The surface that this antibody Fv covers on its target, a DUF4180 domain-containing protein from Paenibacillus, is built mostly from helices, with a few loop residues alongside. It mixes charged, polar and hydrophobic side chains. Every structure and outcome described here is a computed prediction, and nothing has been measured.

Target sequence: MNYQLVEKNSQTIIVVTSAEPPIATGKEANSFNEACMEHNALRLIVYAEALSEDFFNLRTGLAGEILQKFVNFSLQVAIVTTNGSLIQGRMKELLVESNRGNMFRVFASQAEAEIWLAGS

Starting Fv: VH: EVQLVESGGGVVQPGGSLRLSCAASGFTEKYNWMSWIRQAPGKGLEWVSGINQFGLPTYYRDSVKGRFTISRDNSRKTLYLQMNSLRAEDTAVYYCARRDFPEDTTDIREYWGQGTTVTVSS VL: DIVMTQTPLSLPVTPGEPASISCRSNQDLNLFVGIHLLEWYLQKPGQSPRLLIYKASTRASGVPDRFSGSGAGTDFTLRISRVEAEDVGVYYCMQSLRPPYTFGQGTKVDIK

Predicted starting complex, target first:
């Protein structure tokens, strides 16, 4: 899992840019929590490319499993997708609806995600 | 095998301070949340404060913010609640609770201590 | 804060018969795709609370299968299919979607 730290408004944000292979299981998603723990960070940006296609397929249940882990670990998480075609159909609608909450949102850019995470 | 034991309760005057402890033994799960929950005599359950395995974030109900401080010492396997500026309304049995999140599942396990009694009276 | 409201507050029961307790929140408890972060607890007389149900419908380890949870959104139900004498106590719902976590007022279940 490839990630970097960003500091904004005295908040440490973990930015996961990629994973090889992409995160495909709830167990593999524990790596997000490990990175946050190592840096005392509670705010996470995950690029869509770091997640397997199964995350975006509702039939797998993977998105629900991973999001439960984020809640369990008190993480505030933004997913960034710069390629709108990666997320389509019912999944897109559900992810956009999640933007009404304060635990999880989807953004088109890292800059927008940072503003939301640093202002929380 | 696993056990949570609260201590540090007692009788104190309004404005006083107490420190509650919760000793955790036999637990092996890395990822967990710990909380203080209280119950006033004859009343329902009220969540007071929570803390994750990192010692952050900390959360408090509004009525205790600025007066109570939750903390944990993972090397001593102990959860603490420092209670300052105590009020009559803080009189309750205080329970320690721990929720474990096993790595291989979304199932949880949850454990509660026996409680310790705090009485605030003049 | 998310407000949890239980009904009824008192529930006299006859052993062997079913019982149901309703819990309603003032906010949708859906985390994602039908995963609702709602718990049910039982506090037997003189004891600490015990988790019965989490995620609205998942039984905790060691909980008898006569206990079941259902519901979605803001409206949830705990059902006991055949009440036993040991089921006496106060039942609470709680939301765990957003801190501060909040309990319902409790439902006291007693044998008639």
């Amino acid at each position: 899992m490839n990630y970097q730290l960003v500091e904004k408004n005295s908040q440490t944000i973990i930015v996961v840019t990629s994973a090889e292979p992409p995160i495909a299981t709830g167990k593999e998603a524990n790596s997000f929590n490990e990175a946050c723990m190592e840096h005392n960070a509670l705010r996470l940006i995950v690029y869509a490319e770091a997640l397997s296609e199964d995350f975006f397929n509702l039939r797998t249940g993977l998105a629900g499993e991973i999001l439960q882990k984020f809640v369990n670990f008190s993480l505030q998480v933004a997913i960034v997708t710069t390629n709108g075609s990666l997320i389509q159909g019912r999944m897109k609608e559900l992810l956009v609806e999640s933007n009404r909450g304060n635990m999880f949102r989807v953004f088109a850019s890292q800059a927008e995600a940072e503003i939301w995470l640093a202002g929380s | 095998e696993v056990q949570l034991v609260e201590s540090g309760g007692g009788v104190v005057q309004p404005g006083g301070s107490l420190r509650l402890s919760c000793a955790a033994s036999g637990f092996t799960e890395k990822y967990n949340w710990m909380s203080w929950i209280r119950q006033a005599p004859g009343k329902g359950l009220e969540w007071v404060s929570g803390i994750n395995q990192f010692g952050l974030p900390t959360y408090y109900r509004d009525s205790v913010k600025g007066r109570f401080t939750i903390s944990r010492d993972n090397s001593r396997k102990t959860l603490y609640l420092q209670m300052n500026s105590l009020r009559a309304e803080d009189t309750a049995v205080y329970y320690c609770a721990r929720r474990d999140f096993p790595e291989d599942t979304t199932d949880i396990r949850e454990y509660w201590g026996q409680g310790t009694t705090v009485t605030v009276s003049s | 804060d998310i407000v949890m409201t239980q009904t009824p507050l008192s529930l006299p029961v006859t052993p062997g018969e079913p019982a149901s307790i309703s819990c309603r929140s003032n906010q949708d408890l859906n985390l994602f795709v039908g995963i609702h972060l709602l718990e049910w607890y039982l506090q037997k007389p003189g004891q600490s609370p015990r988790l019965l149900i989490y995620k609205a419908s998942t039984r905790a380890s060691g909980v008898p299968d006569r206990f079941s949870g259902s519901g979605a959104g803001t409206d949830f139900t705990l059902r006991i299919s055949r009440v036993e004498a040991e089921d006496v106590g106060v039942y609470y719902c709680m939301q765990s979607l957003r801190p501060p976590y909040t309990f319902g007022q409790g439902t006291k279940v007693d044998i008639k």

Numbering is sequential along each chain. Binder residues carry the prefix VH or VL, and unprefixed residues belong to the target. Each round makes substitutions in the incumbent, the best design so far.

Round 1 combines VH F54G with VL V33D. The phenylalanine rests against M37, while the valine only grazes L58 and L94. Upon these substitutions, the complex is predicted to form more readily, and the variant becomes the incumbent. The glycine makes no lasting contact, and the aspartate settles against L94. These contacts do not readily explain the gain, and neither substitution can be credited alone.

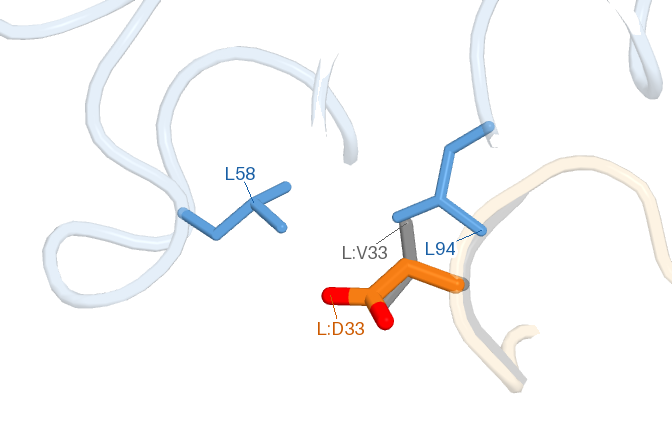
VL V33D beside L58 and L94, with the old side chain gray, the new one orange and target residues blue. Here and below, any dashes link polar atoms that lie close in one sampled model; a bond that most other predictions lack is treated as absent in the text.

Round 2 tries VH K30N, replacing a lysine that forms a salt bridge with E34. This binder is a far weaker predicted hit than the incumbent and is dropped. The asparagine finds no steady partner, and VH T106 and VL I35 lose their packing against Q68. A short, neutral amide probably cannot replace the reach and charge of lysine.

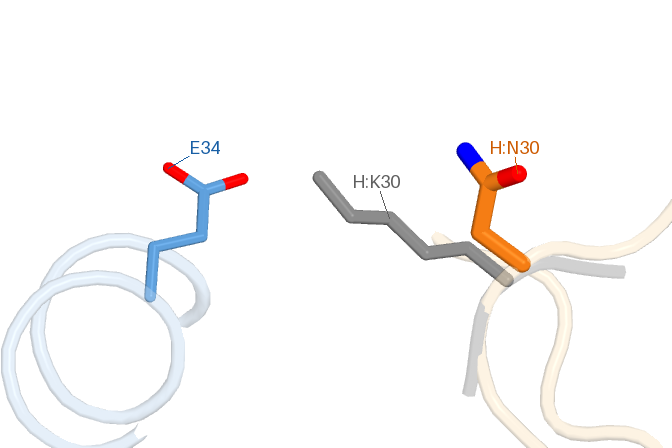
VH K30N with target residue E34.

Round 3 tests VH Y31R/T106I. The tyrosine lies against N30, E34 and F73 and hydrogen-bonds to E34, while the threonine touches E65 and Q68. Next to the incumbent, the variant is predicted to bind worse, so it is set aside. The arginine merely brushes N30, and the isoleucine keeps only E65. The VH K30 salt bridge disappears, and contacts around VH P57 rearrange. Loss of the aromatic ring is a plausible cause, although either substitution could contribute.

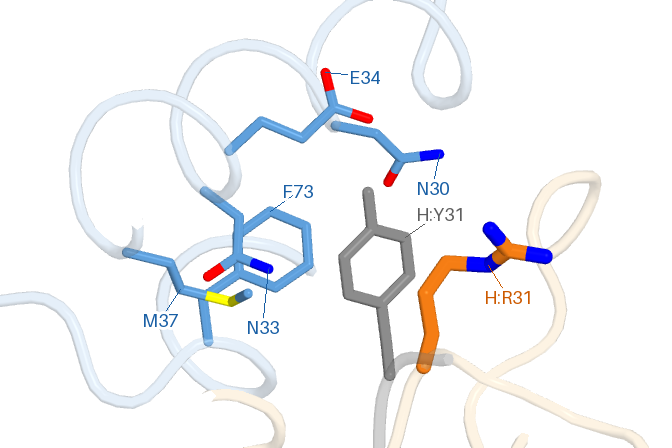
VH Y31R among N30, N33, E34, M37 and F73.

Round 4 makes VH E103W in CDR-H3, where the glutamate has backbone hydrogen bonds with N30 and K69. Our calculations indicate that the substitution strongly disfavors complex formation, and the incumbent stays. The variant cannot be placed reliably on the target, so its contacts are unknown. The bulky indole may not fit where this loop approaches the helices.

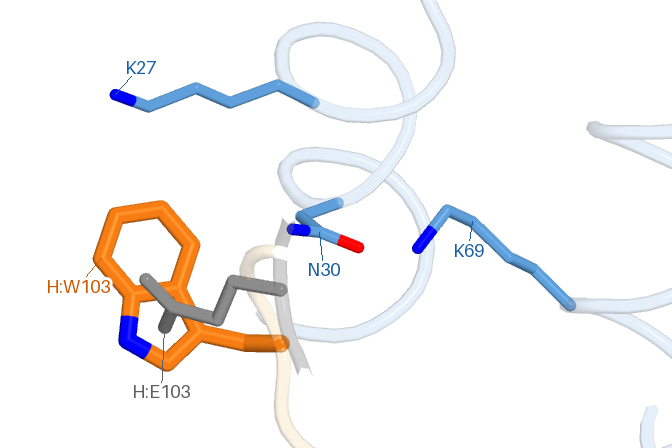
VH E103W with K27, N30 and K69.

Round 5 pairs VH L56D with VL L31I. The VH leucine scarcely reaches L42, whereas the VL leucine sits against L67, Q68 and V71. Upon this double substitution, the modelled complex forms less readily, and neither change is kept. The aspartate skims N40, the isoleucine retains only Q68, and VH P57 parts from S74. Branching nearer the backbone may keep isoleucine from covering the helix as leucine does, though the aspartate could share the blame.

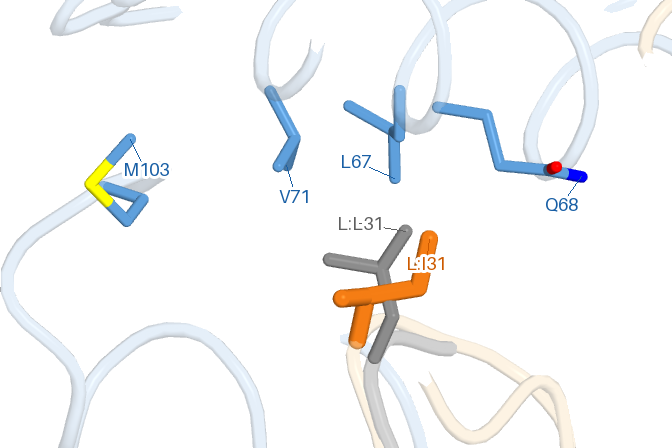
VL L31I with L67, Q68, V71 and M103.

Round 6 introduces VH P57A in CDR-H2, where the proline contacts the loop residues L42 and S74. The alanine binder is a stronger predicted hit and becomes the incumbent. Alanine keeps the L42 contact, while VH W33 gains a hydrogen bond to S74, VH N52 packs against that serine, and VH L56 meets N40. Removing the rigid ring probably lets neighboring residues settle closer to the target loops.

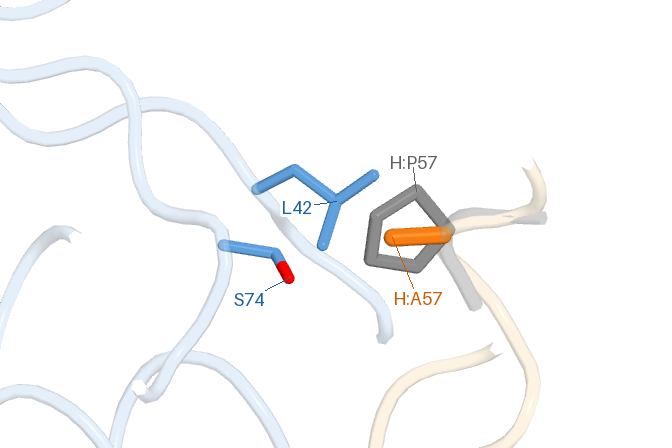
VH P57A beside L42 and S74.

Round 7 tries VL R98K in CDR-L3, at an arginine with no persistent target contact. Next to the incumbent, the variant is expected to bind about equally well, and it is not adopted. The lysine also lacks a partner, so exchanging these cations presumably leaves the interface undisturbed.

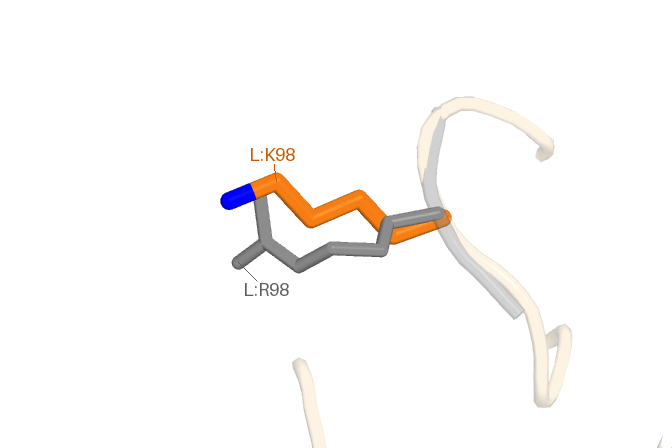
VL R98K, with no target residue near enough to draw.

Round 8 combines VH F101L with VL L31G. The phenylalanine leans on N72, and the VL leucine covers L67, Q68 and V71. Our calculations indicate that the pair strongly disfavors complex formation, and it is discarded. The Fv shifts: VH L101 touches N72 and F73, and the VL G31 backbone hydrogen-bonds to the backbones of N102 and M103. VH W33 and VH N52 lose their hold on S74, and VH E103 approaches the like-charged E34. Removing the VL side chain may let the binder slide, but its effect is not isolated.

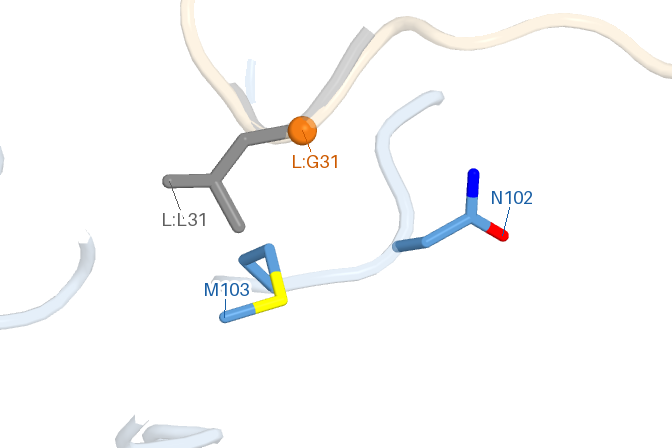
VL L31G with N102 and M103, the old binder overlaid on the new pose.

Round 9 joins VH K30N to VL F32W. The lysine pairs with E34, and the phenylalanine occupies a hydrophobic patch formed by L58, A63, L67, M91 and L94. Upon these substitutions, the complex is predicted to form far less readily, so the incumbent stands. The salt bridge is lost, as is the packing of VH Y31 against N30 and E34. Tryptophan leaves L58 but adds G64, L95 and F104, and VL D33 pairs with R90. Because VH K30N was very costly alone, the tryptophan cannot be judged separately.

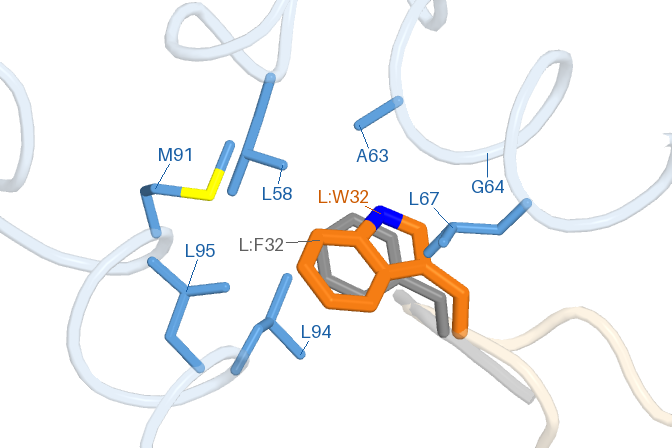
VL F32W among L58, A63, G64, L67, M91, L94 and L95.

Round 10 tests VH Y31H, at the tyrosine that contacts N30, E34 and F73. The histidine binder is a weaker computed hit than the incumbent and is not kept. Histidine retains only F73, and VH N52 loses S74. The smaller ring probably cannot span the site and hydrogen-bond to E34 as tyrosine does.

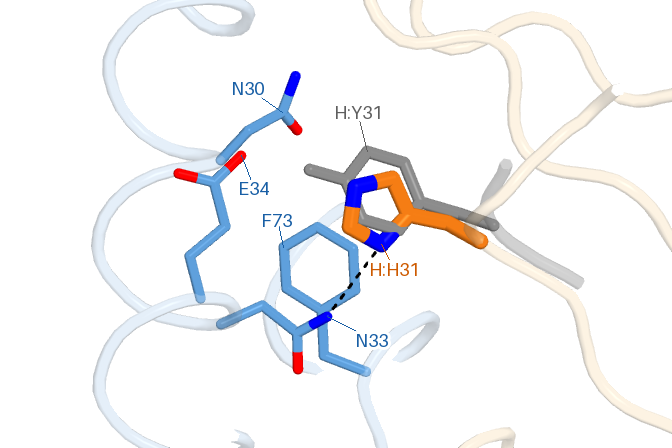
VH Y31H with N30, N33, E34 and F73.

Round 11 combines VH Y31N with VL F32Q, replacing both the tyrosine beside E34 and the phenylalanine in the hydrophobic patch. Next to the incumbent, the variant is predicted to bind far worse and is rejected. Asparagine touches only F73, glutamine gains G64 but loses L58 and M91, and VH E103 again nears E34. Small polar amides seem poor replacements for these rings, although their shares of the loss are unknown.

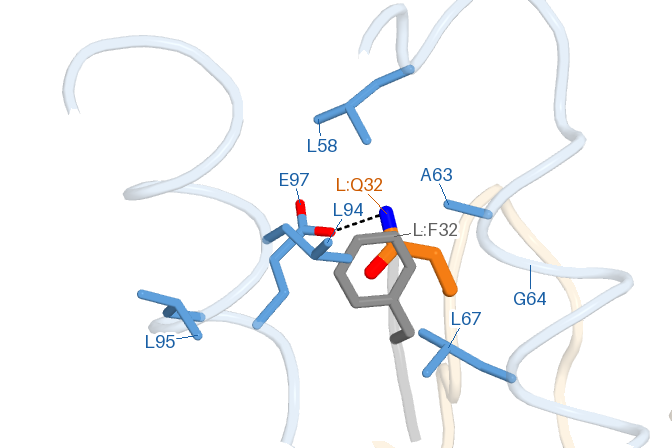
VL F32Q among L58, A63, G64, L67, L94, L95 and E97.

Round 12 pairs VH T106R with VL D33I. The threonine contacts E65 and Q68, and the aspartate touches L94. Our calculations indicate that the pair disfavors complex formation, leaving the incumbent in place. Isoleucine keeps L94, while arginine touches E65 without forming a salt bridge and gives up Q68. VL I35 also leaves Q68, and VH E103 loses its backbone hydrogen bonds. The long arginine may displace CDR-H3, though the isoleucine could also matter.

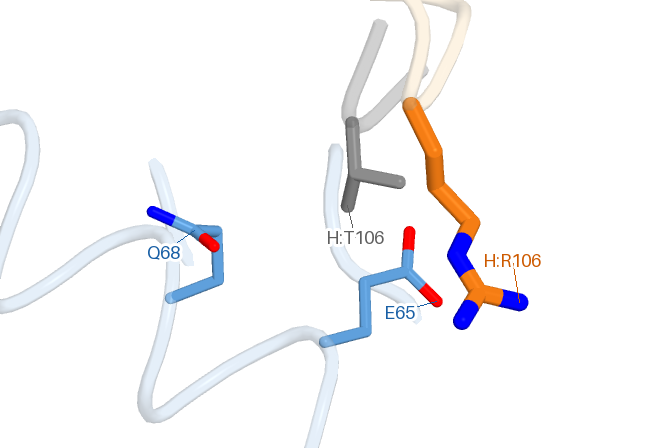
VH T106R beside E65 and Q68.

Round 13 makes VH L56N, at a leucine that now lies across N40, A41 and L42. Upon this substitution, the modelled complex forms about as readily, and the incumbent is retained. Asparagine touches N40 and L42 and hydrogen-bonds to N40, which may offset the lost hydrophobic contact.

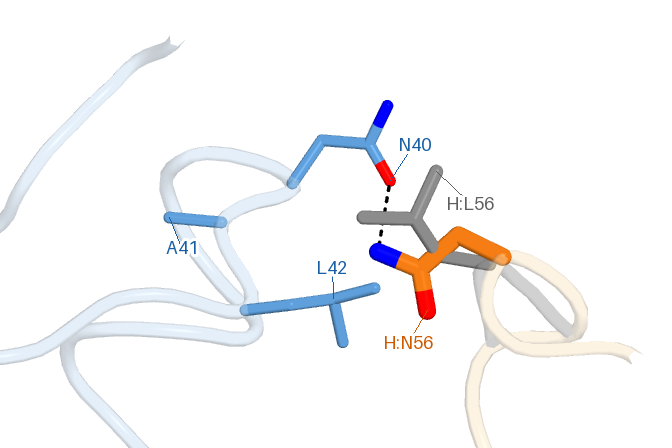
VH L56N with N40, A41 and L42.

Round 14 tries VL F32Y, adding a hydroxyl to the ring that contacts L58, A63, L67, M91 and L94. The tyrosine binder is a far weaker predicted hit than the incumbent and is dropped. The ring gains G64 but loses M91, VL D33 leaves L94, and VH T106 and VL I35 leave Q68. The nonpolar patch probably accommodates the hydroxyl poorly, unsettling the surrounding contacts.

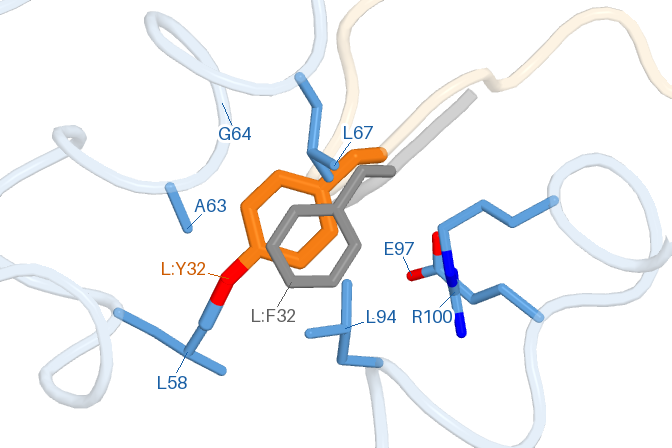
VL F32Y among L58, A63, G64, L67, L94, E97 and R100.

Round 15 combines VH A57Q with VL L37Y. The alanine touches L42, and the leucine makes only glancing contact with V71. Next to the incumbent, the variant is expected to bind far worse and is not carried forward. No dependable arrangement of the complex emerges, so contacts cannot explain the result. Both side chains grow, and either might crowd the interface.

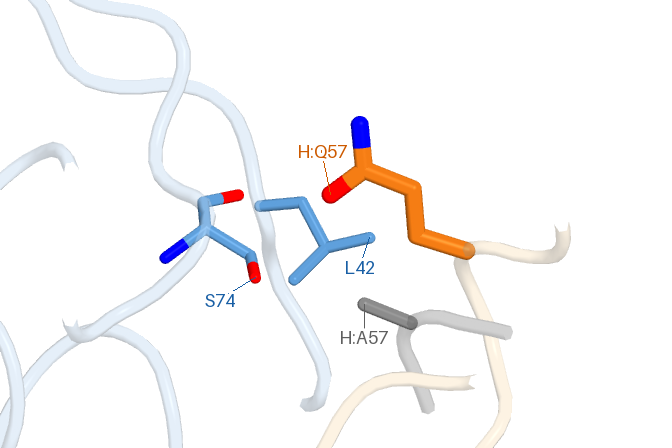
VH A57Q beside L42 and S74.

The best design overall is the incumbent from round 6, carrying VH F54G/P57A and VL V33D. It is predicted to bind far better than the starting Fv, and its interface is modelled with confidence.

Final Fv: VH: EVQLVESGGGVVQPGGSLRLSCAASGFTEKYNWMSWIRQAPGKGLEWVSGINQGGLATYYRDSVKGRFTISRDNSRKTLYLQMNSLRAEDTAVYYCARRDFPEDTTDIREYWGQGTTVTVSS VL: DIVMTQTPLSLPVTPGEPASISCRSNQDLNLFDGIHLLEWYLQKPGQSPRLLIYKASTRASGVPDRFSGSGAGTDFTLRISRVEAEDVGVYYCMQSLRPPYTFGQGTKVDIK

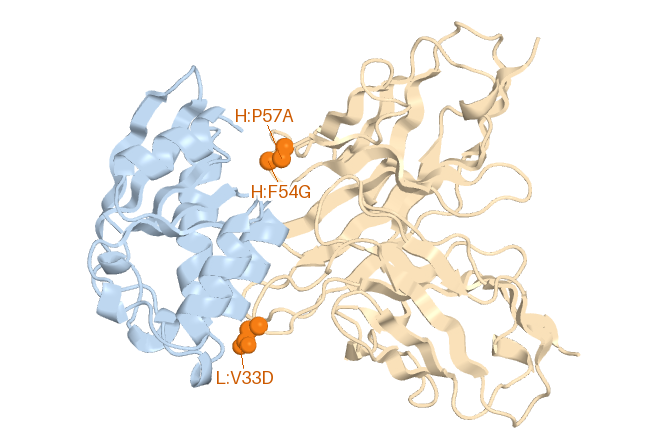
The final complex, with the target pale blue, the binder pale orange and side chains that differ from the start as orange spheres.

The predictions favor a binder that meets E34 and its surroundings with a long cation, VH K30, and a hydrogen-bonding aromatic ring, VH Y31. They favor the nonpolar ring of VL F32 in the patch around L67, M91 and L94, and the retention of VH E103 near N30 and K69. Beside L42 and S74, the small VH A57 is preferred to proline. Evidence from paired substitutions, which is less certain, supports VL L31 and VH T106 against the Q68 helix, and VH G54 together with VL D33. VH position 56 accepts leucine or asparagine, and VL position 98 accepts arginine or lysine. The changes to avoid are those that remove the partners of E34, put polar groups into the hydrophobic patch at VL position 32, or place a bulky ring at VH position 103.